The target was ribosomal RNA small subunit methyltransferase G from Thermomicrobia.

Target sequence: MTGRSGEAMEILKRLAEQLGEPLYSSQLAAFARYGELILEWNRRVNLTSVSDWDELQVRLFADSLALAPYVRQACAEAGDACRLIDIGTGAGIPGIPLKLVLPWIEVTLVEATGKKVTFLEAAIQALELSGVRAVHARAETLAHDAGYRGVFDVATARAVAPLPALLELCLPFCRPGGWGIFPKGAGVDGEVAGARRALEILGARLVAVEPVQIEALRGTTIVVVRLERPVPERYPRRPGMPAKRPL

Starting binder: QIRAIRRTGRTMERIYRRNRRIRSAKELHKKLREAISWLYSKGALTPAQRHEFMEEIDANQKNLEALRRILRRLYRVGRRNNRAALRRALAQ

Structure prediction before any mutation:
Amino acid sequence: MTGRSGEAMEILKRLAEQLGEPLYSSQLAAFARYGELILEWNRRVNLTSVSDWDELQVRLFADSLALAPYVRQACAEAGDACRLIDIGTGAGIPGIPLKLVLPWIEVTLVEATGKKVTFLEAAIQALELSGVRAVHARAETLAHDAGYRGVFDVATARAVAPLPALLELCLPFCRPGGWGIFPKGAGVDGEVAGARRALEILGARLVAVEPVQIEALRGTTIVVVRLERPVPERYPRRPGMPAKRPL
Amino acid sequence: QIRAIRRTGRTMERIYRRNRRIRSAKELHKKLREAISWLYSKGALTPAQRHEFMEEIDANQKNLEALRRILRRLYRVGRRNNRAALRRALAQ
């Protein structure tokens, strides 16, 4: 035991209960180990601005678990497997927390920064995760790879990009009928209003915009979209363009 | 709906047969957690059943025989619930 046991994740345990995603002793131990790895590596690789053990439980882990009911619902419609892709995953957020509470899903973690990919590979090994892979790539390039385009049940990203750019980066990975599930912060109503054209162009429908009803997570809103048609082949546009000139 | 319920039934039998062959408590515990999560996500477990099974596998994490008994009971419960869901769907 490295001094941060599953019992040291008491804030996460309490918030997970309130979210309807109770965590059990082996899962709490896995989250504690993951948190130790994040803080250890963050000293050399700028994985996150979060450096406090209590803050990490709220901002990285509990915020991610707020997505779990939506991912579960989307995966209930999937076949025998449910494939989730996490774009710009960084330290593996929200992808690794989602894998820990939905251990049957298959997770692809996409990250453009080589040092962060090295961290993801170390975390996957240390947590002994199966059905999880890290991919060193830009989303704009990867989404035109036949092995990745249009094959996922769920696409997610916890990113600073405005919703229109986020949709362009993520939805091409979804199969028709698949889901985009995104945590957003302040300004989400404006971002949703600004995303109507992007939704039309990409072939998606807005399904839900739901604030998280947990005081500690106030300010987090879950945006859910459904892809109804294959994304037109020209999208995503070349690297940098979605952010520079959002749809 | 009826097709999805039938597919879940076939898949749970396939997963059960695979997991019966596991000879490591560590590996079986991992696969049981996946199975409980999957069955719950497919509507084949109630929240209370999911909770009870999740606690039970952690309490017996290193006991292969106990985990094998849990595996058998998990699939008996999942099979029963899935059959009940199928009966309800056919009655509509």
């Amino acid at each position: 035991m490295t001094g941060r046991s599953g019992e040291a994740m008491e804030i996460l345990k309490r918030l997970a209960e309130q979210l309807g995603e109770p965590l059990y002793s082996s899962q709490l131990a896995a989250f504690a180990r993951y948190g130790e790895l994040i803080l250890e590596w963050n000293r050399r690789v700028n994985l996150t601005s979060v450096s406090d053990w209590d803050e990490l439980q709220v901002r990285l882990f509990a915020d991610s678990l707020a997505l779990a009911p939506y991912v579960r619902q989307a995966c209930a419609e999937a076949g025998d497997a449910c494939r989730l892709i996490d774009i710009g995953t960084g330290a593996g957020i929200p992808g690794i927390p989602l894998k820990l509470v939905l251990p049957w899903i298959e997770v692809t973690l996409v990250e453009a920064t080589g040092k962060k990919v090295t961290f993801l590979e170390a975390a996957i090994q240390a947590l002994e995760l199966s059905g999880v892979r890290a991919v060193h790539a830009r989303a704009e390039t990867l989404a035109h790879d036949a092995g990745y385009r249009g094959v996922f049940d769920v696409a997610t990203a916890r990113a600073v990009a405005p919703l229109p750019a986020l949709l362009e980066l993520c939805l091409p990975f979804c199969r028709p009928g698949g889901w985009g599930i995104f945590p957003k912060g302040a300004g989400v109503d404006g971002e949703v209003a600004g995303a109507r054209r992007a939704l039309e162009i990409l072939g998606a429908r807005l399904v839900a915009v739901e604030p998280v009803q947990i005081e500690a997570l106030r300010g987090t809103t879950i945006v859910v979209v459904r892809l109804e048609r294959p994304v037109p082949e020209r999208y995503p546009r070349r690297p940098g363009m979605p952010a520079k000139r959002p749809l | 709906q009826i097709r999805a319920i039938r597919r879940t039934g076939r898949t749970m039998e396939r997963i059960y047969r695979r997991n019966r062959r596991i000879r490591s408590a560590k590996e079986l515990h991992k696969k049981l957690r996946e199975a409980i999560s999957w069955l719950y996500s497919k509507g084949a477990l109630t929240p209370a059943q999911r909770h009870e099974f999740m606690e039970e596998i952690d309490a017996n994490q290193k006991n292969l025989e106990a985990l094998r008994r849990i595996l058998r009971r998990l699939y008996r419960v999942g099979r029963r619930n899935n059959r009940a869901a199928l009966r309800r769907a056919l009655a509509q």

All structures and binding effects here were computed, and only experiments could confirm them.

## Mutant 1

In p.Thr11Asn/p.Met54Phe, the binder gave up a helix 1 threonine hydrogen-bonded to target Asp80 and a helix 3 methionine resting on target Tyr24. Predicted binding was greatly reduced. Both replacements kept those contacts, although binder Arg33 came away from target Pro103, so the contacts explained little of the drop.

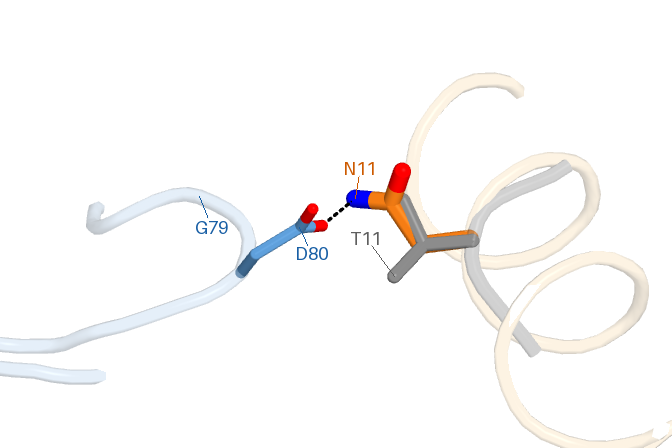
Binder p.Thr11Asn beside target Gly79 and Asp80, with the old side chain gray, the new one orange and the target blue. Here and below, any dashes link polar atoms that lie close in one sampled model; the discussion ignores those that don't recur across predictions.

## Mutant 2

The pair p.Arg14His/p.His51Ile replaced a helix 1 arginine salt-bridged to target Asp80 and a helix 3 histidine that leaned on and hydrogen-bonded to target Tyr24. The calculation strongly disfavored it. No reliable binding pose emerged. Isoleucine's inability to form a side-chain hydrogen bond may have contributed, but neither substitution was isolated.

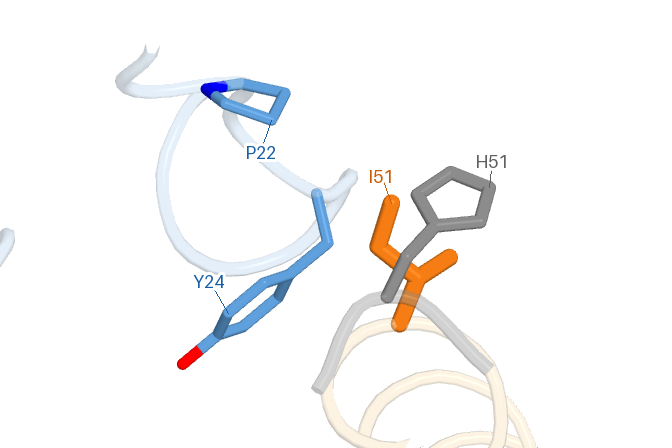
Binder p.His51Ile near target Pro22 and Tyr24.

## Mutant 3

Before p.Ser37Trp/p.Asp58Asn, binder Ser37 in helix 2 sat against target Pro103, while binder Asp58 in helix 3 hydrogen-bonded to the backbones and side chains of target Ser25 and Ser26. Predicted affinity was far lower, and the binder's placement became uncertain. Tryptophan may have been too bulky, or neutral asparagine a poorer partner for the serines.

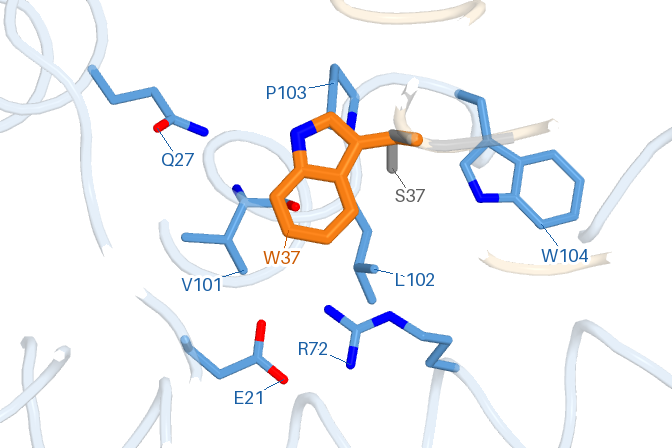
Binder p.Ser37Trp, overlaid on the earlier pose, near target Leu102, Pro103 and Trp104.

## Mutant 4

The substitution p.Trp38Tyr shrank the helix 2 aromatic lying against target Trp104. Predicted binding was essentially unchanged, and the starting binder remained the working design. Tyrosine kept the contact and binder Lys42 also reached that tryptophan, suggesting that a smaller ring sufficed.

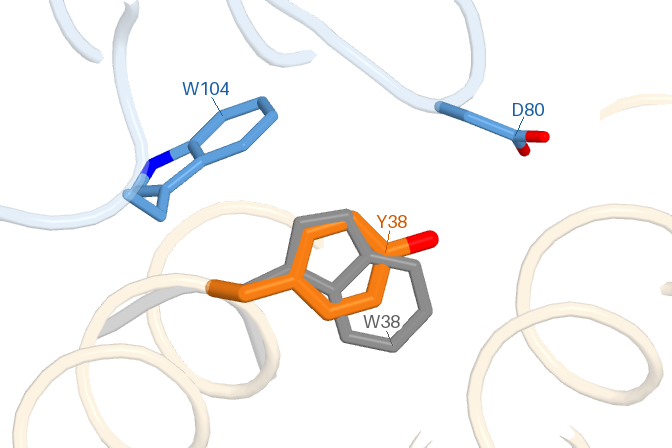
Binder p.Trp38Tyr with target Asp80 and Trp104.

## Mutant 5

Next, p.Ser37Asn/p.Met54Phe enlarged the binder residues touching target Pro103 and Tyr24, respectively. This was expected to reduce affinity sharply. The complex could not be modelled with confidence, so crowding at either site was only a possible explanation.

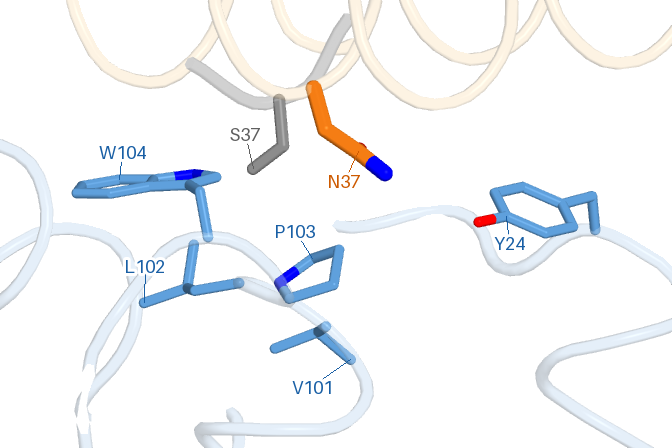
Binder p.Ser37Asn among target Tyr24, Pro103 and Trp104.

## Mutant 6

In helix 3, p.Arg50Met/p.His51Phe removed a positive charge close to target Arg72 and the histidine bonded to target Tyr24. Predicted affinity was much lower, with no dependable pose. Any relief of charge repulsion may have been outweighed by losing the histidine's hydrogen bond, which phenylalanine, like isoleucine, could not supply.

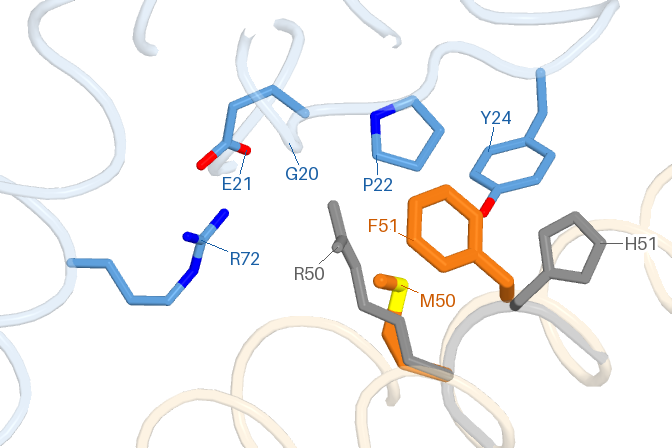
Binder p.Arg50Met/p.His51Phe, overlaid on the earlier pose, near target Pro22, Tyr24 and Arg72.

## Mutant 7

With p.Glu13Arg/p.Ser41Thr, the binder exchanged a helix 1 glutamate lacking a consistent partner and a helix 2 serine that touched target Arg72 and Trp104, hydrogen-bonding to the latter. Predicted binding was greatly improved, and this became the working design.

Binder Thr41 kept the serine's contacts and added target Cys75 and Ala76, plausibly because its extra methyl filled space while its hydroxyl preserved the bond. Binder Arg13 found no lasting partner, but binder Arg7 gained a salt bridge to target Asp80. Either substitution could have contributed.

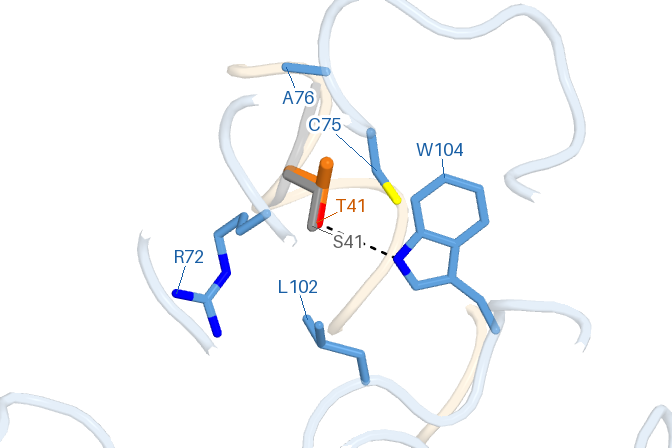
Binder p.Ser41Thr among target Arg72, Cys75, Ala76 and Trp104.

## Mutant 8

On its own, p.Ser37Ile put a branched hydrophobic side chain where serine had met target Pro103. It was heavily disfavored by the calculation. Isoleucine reached target Leu102, Pro103 and Trp104, but binder Thr41 lost its contact with target Cys75 and its hydrogen bond to target Trp104. Binder Arg7 also lost its salt bridge. The added bulk probably disturbed the seating of helix 2.

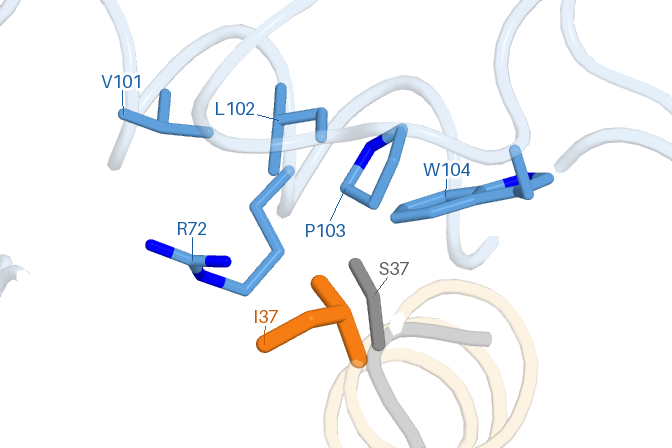
Binder p.Ser37Ile beside target Leu102, Pro103 and Trp104.

## Mutant 9

Two charges were reversed in p.Arg7Glu/p.Glu34Lys. Binder Arg7 in helix 1 had paired with target Asp80, and binder Glu34 in helix 2 had rested on target Pro103 and Trp104. Predicted binding was severely reduced. Binder Glu7 held no stable contact, while binder Lys34 kept the packing and hydrogen-bonded to target Ser130 but approached target Lys99. Like-charge repulsion at either site was a plausible cause.

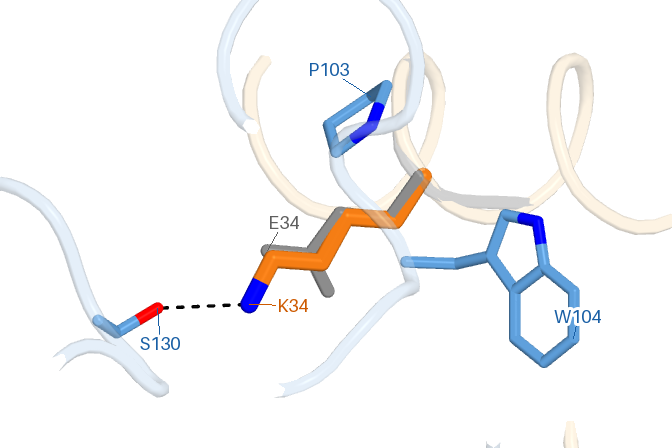
Binder p.Glu34Lys with target Pro103, Trp104 and Ser130.

## Mutant 10

The helix 3 pair p.Glu55Pro/p.Asp58Asn altered a contact with target Tyr24 and the aspartate bonded to target Ser25 and Ser26. The calculation strongly disfavored this mutant. Proline still touched the tyrosine, but asparagine only grazed the target, and binder Arg33 lost its contacts. Proline may have distorted the helix, or the serines may have needed a charged acceptor.

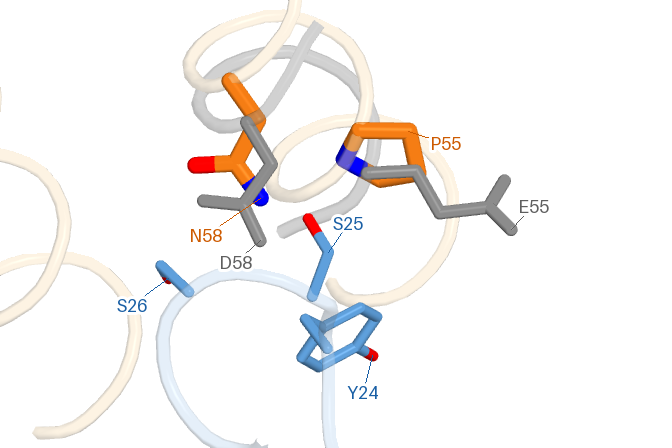
Binder p.Glu55Pro/p.Asp58Asn alongside target Tyr24, Ser25 and Ser26.

## Mutant 11

In helix 2, p.Arg33His replaced an arginine that hydrogen-bonded to target Ser26 and lay against target Gln27 and Pro103. Predicted affinity was higher, making this the working design. Histidine retained the packing and bonded to target Gln27 instead, so its compact polar ring may have suited the site better. The gain came despite losing the bridge from binder Arg7 to target Asp80.

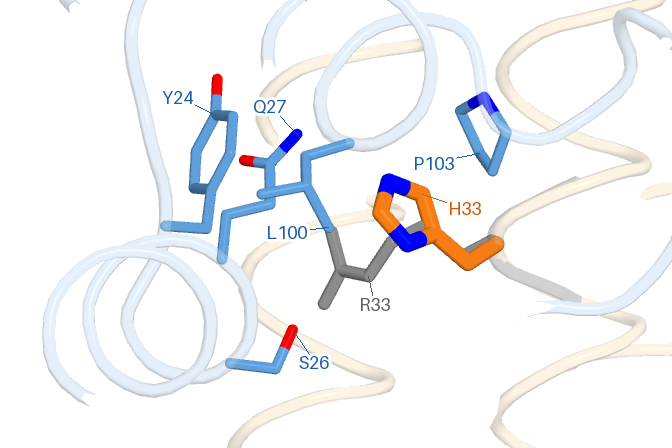
Binder p.Arg33His near target Ser26, Gln27 and Pro103.

## Mutant 12

The substitution p.Glu34Gln neutralized the glutamate lying across target Pro103 and Trp104. Predicted affinity stayed about level, and the working design kept glutamate. Glutamine made the same contacts, suggesting that shape mattered more here than negative charge.

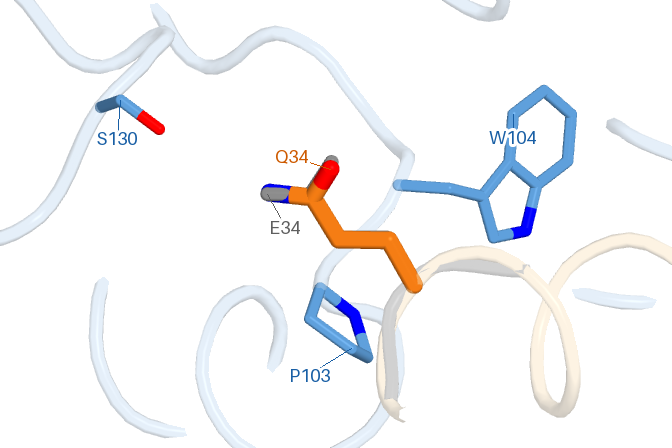
Binder p.Glu34Gln beside target Pro103, Trp104 and Ser130.

## Mutant 13

With p.Met54Gly, a side chain touching target Tyr24 was removed entirely. Predicted binding was roughly unchanged, and the substitution was not kept. Glycine hardly reached the tyrosine, but binder His33 shifted from target Gln27 and Pro103 to target Tyr24 and Ser26, and binder Arg7 regained its salt bridge. These rearrangements may have compensated.

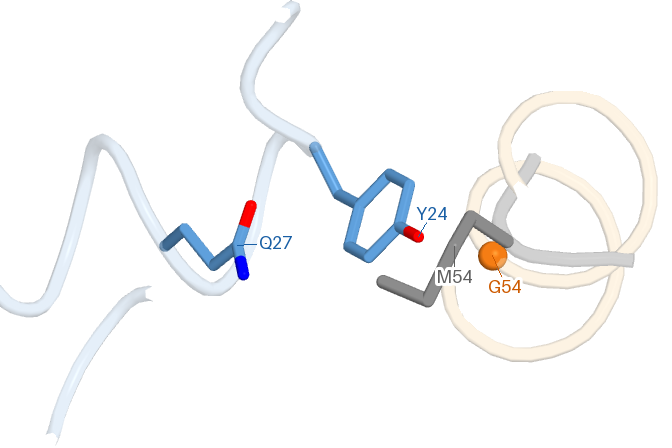
Binder p.Met54Gly near target Tyr24 and Gln27.

## Mutant 14

Next, p.Glu34Arg placed a long cation where glutamate had met target Pro103 and Trp104. It was expected to reduce affinity. Arginine still touched the tryptophan, hydrogen-bonded to the proline's backbone and formed a salt bridge with target Glu106. However, like lysine before it, it sat near target Lys99, and repulsion may have outweighed the new bonds.

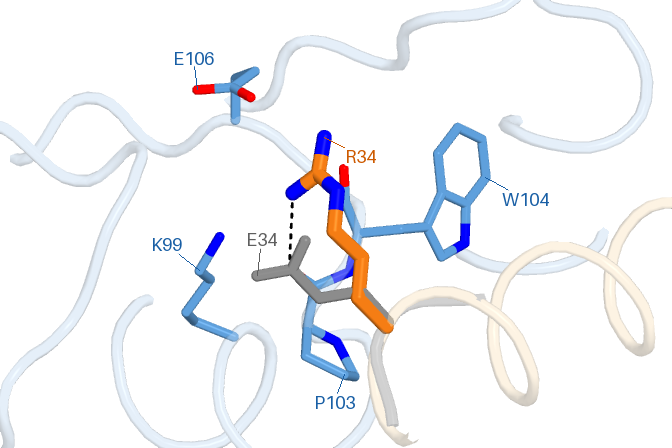
Binder p.Glu34Arg among target Lys99, Pro103, Trp104 and Glu106.

## Mutant 15

Two binder glutamates changed in p.Glu34Asp/p.Glu55Leu, the first contacting target Pro103 and Trp104, the second target Tyr24. Predicted affinity was far lower. Leucine kept its contact, but aspartate no longer reached the tryptophan. Binder Asp58 also lost packing against target Ser26, while binder Trp38 gained a bond to the backbone of target Asp80. Aspartate's shorter reach was a plausible factor, though leucine could not be ruled out.

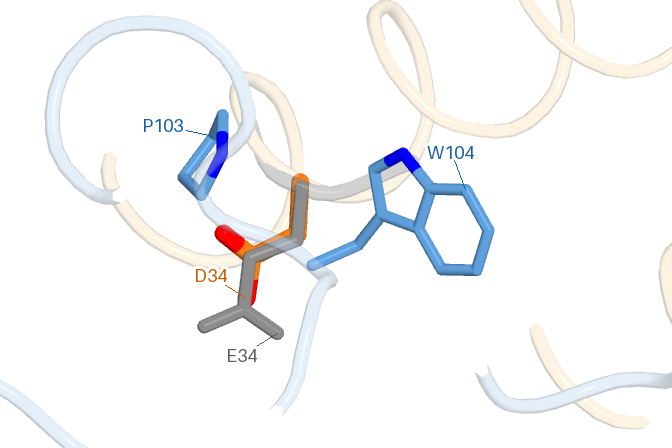
Binder p.Glu34Asp with target Pro103 and Trp104.

## Mutant 16

The substitution p.Lys42Ser shortened the helix 2 lysine that hydrogen-bonded to the backbone of target Cys75, Ala76, Ala78 and Gly79. Predicted binding was greatly reduced. Serine made no persistent contact, and binder Thr41 lost its packing with target Cys75 and bonded to target Arg72 in place of Trp104. Lysine had probably capped the carbonyls at the end of a target helix, beyond serine's reach.

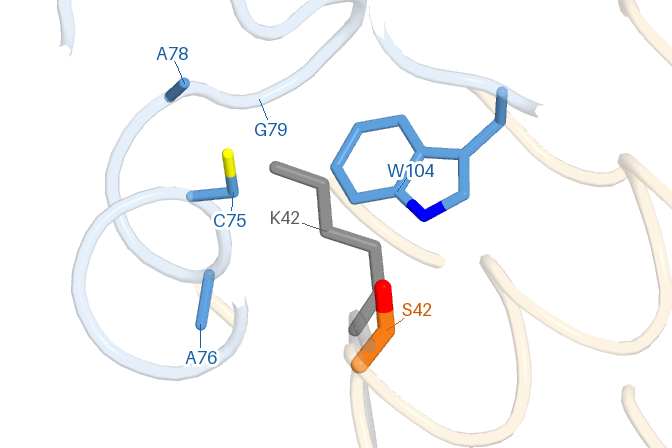
Binder p.Lys42Ser near target Cys75, Ala76, Ala78 and Gly79.

## Mutant 17

In p.Ser37Arg/p.Arg50Glu, the serine against target Pro103 grew and the charge beside target Arg72 was reversed. The calculation strongly disfavored the pair and gave no trustworthy pose. Glutamate could in principle have attracted the target arginine, so bulk at binder position 37 seemed the likelier problem, in line with the other replacements there.

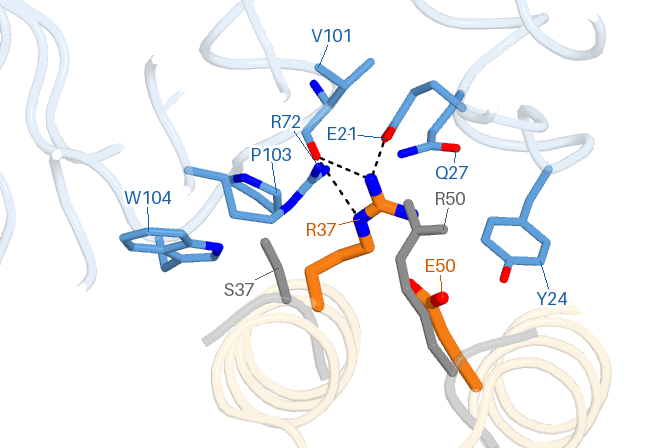
Binder p.Ser37Arg/p.Arg50Glu with target Tyr24, Arg72, Pro103 and Trp104.

## Mutant 18

In helix 1, p.Arg14Glu reversed the charge of an arginine salt-bridged to target Asp80. Predicted binding was about the same, and the working design was retained. Glutamate had no regular partner, implying that this bridge was dispensable.

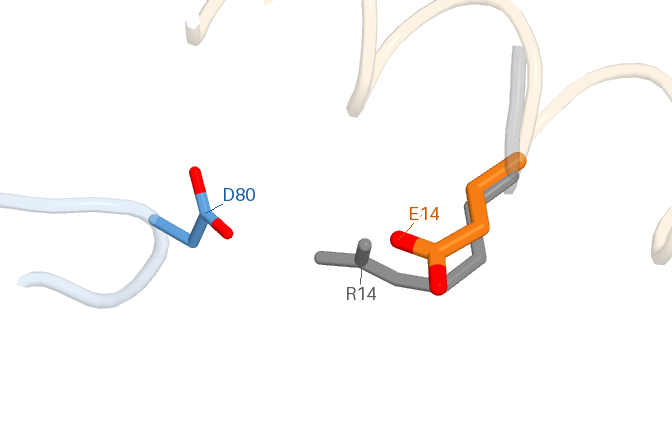
Binder p.Arg14Glu near target Asp80.

## What the predictions favored

The best design was mutant 11, carrying p.Glu13Arg/p.Arg33His/p.Ser41Thr, with predicted affinity far above that of the starting binder.

Final sequence: QIRAIRRTGRTMRRIYRRNRRIRSAKELHKKLHEAISWLYTKGALTPAQRHEFMEEIDANQKNLEALRRILRRLYRVGRRNNRAALRRALAQ

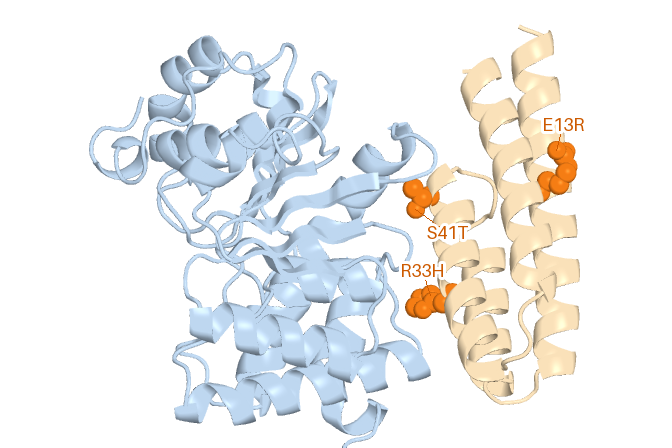
The final complex, with the target pale blue, the binder pale orange and the substituted side chains as orange spheres.

Along binder helix 2, the predictions favored histidine at 33, a small serine at 37 against target Pro103, and a long lysine at 42 reaching the target backbone. Threonine at 41 combined packing with a hydrogen bond, although its apparent benefit was seen only alongside binder Arg13. Against target Trp104, binder position 34 accepted glutamate or glutamine, and 38 tryptophan or tyrosine.

On helix 3, paired substitutions tentatively supported keeping binder His51 for target Tyr24 and binder Asp58 for target Ser25 and Ser26. Binder Arg14 and Met54 each tolerated a drastic single substitution.

The calculations argued against bulk at binder position 37, positive charge at 34 and shortening at 42, and less certainly against shortening at 34 or proline in helix 3. Extra contacts did not improve predicted binding when they came with like-charge neighbors or cost nearby hydrogen bonds without replacing them.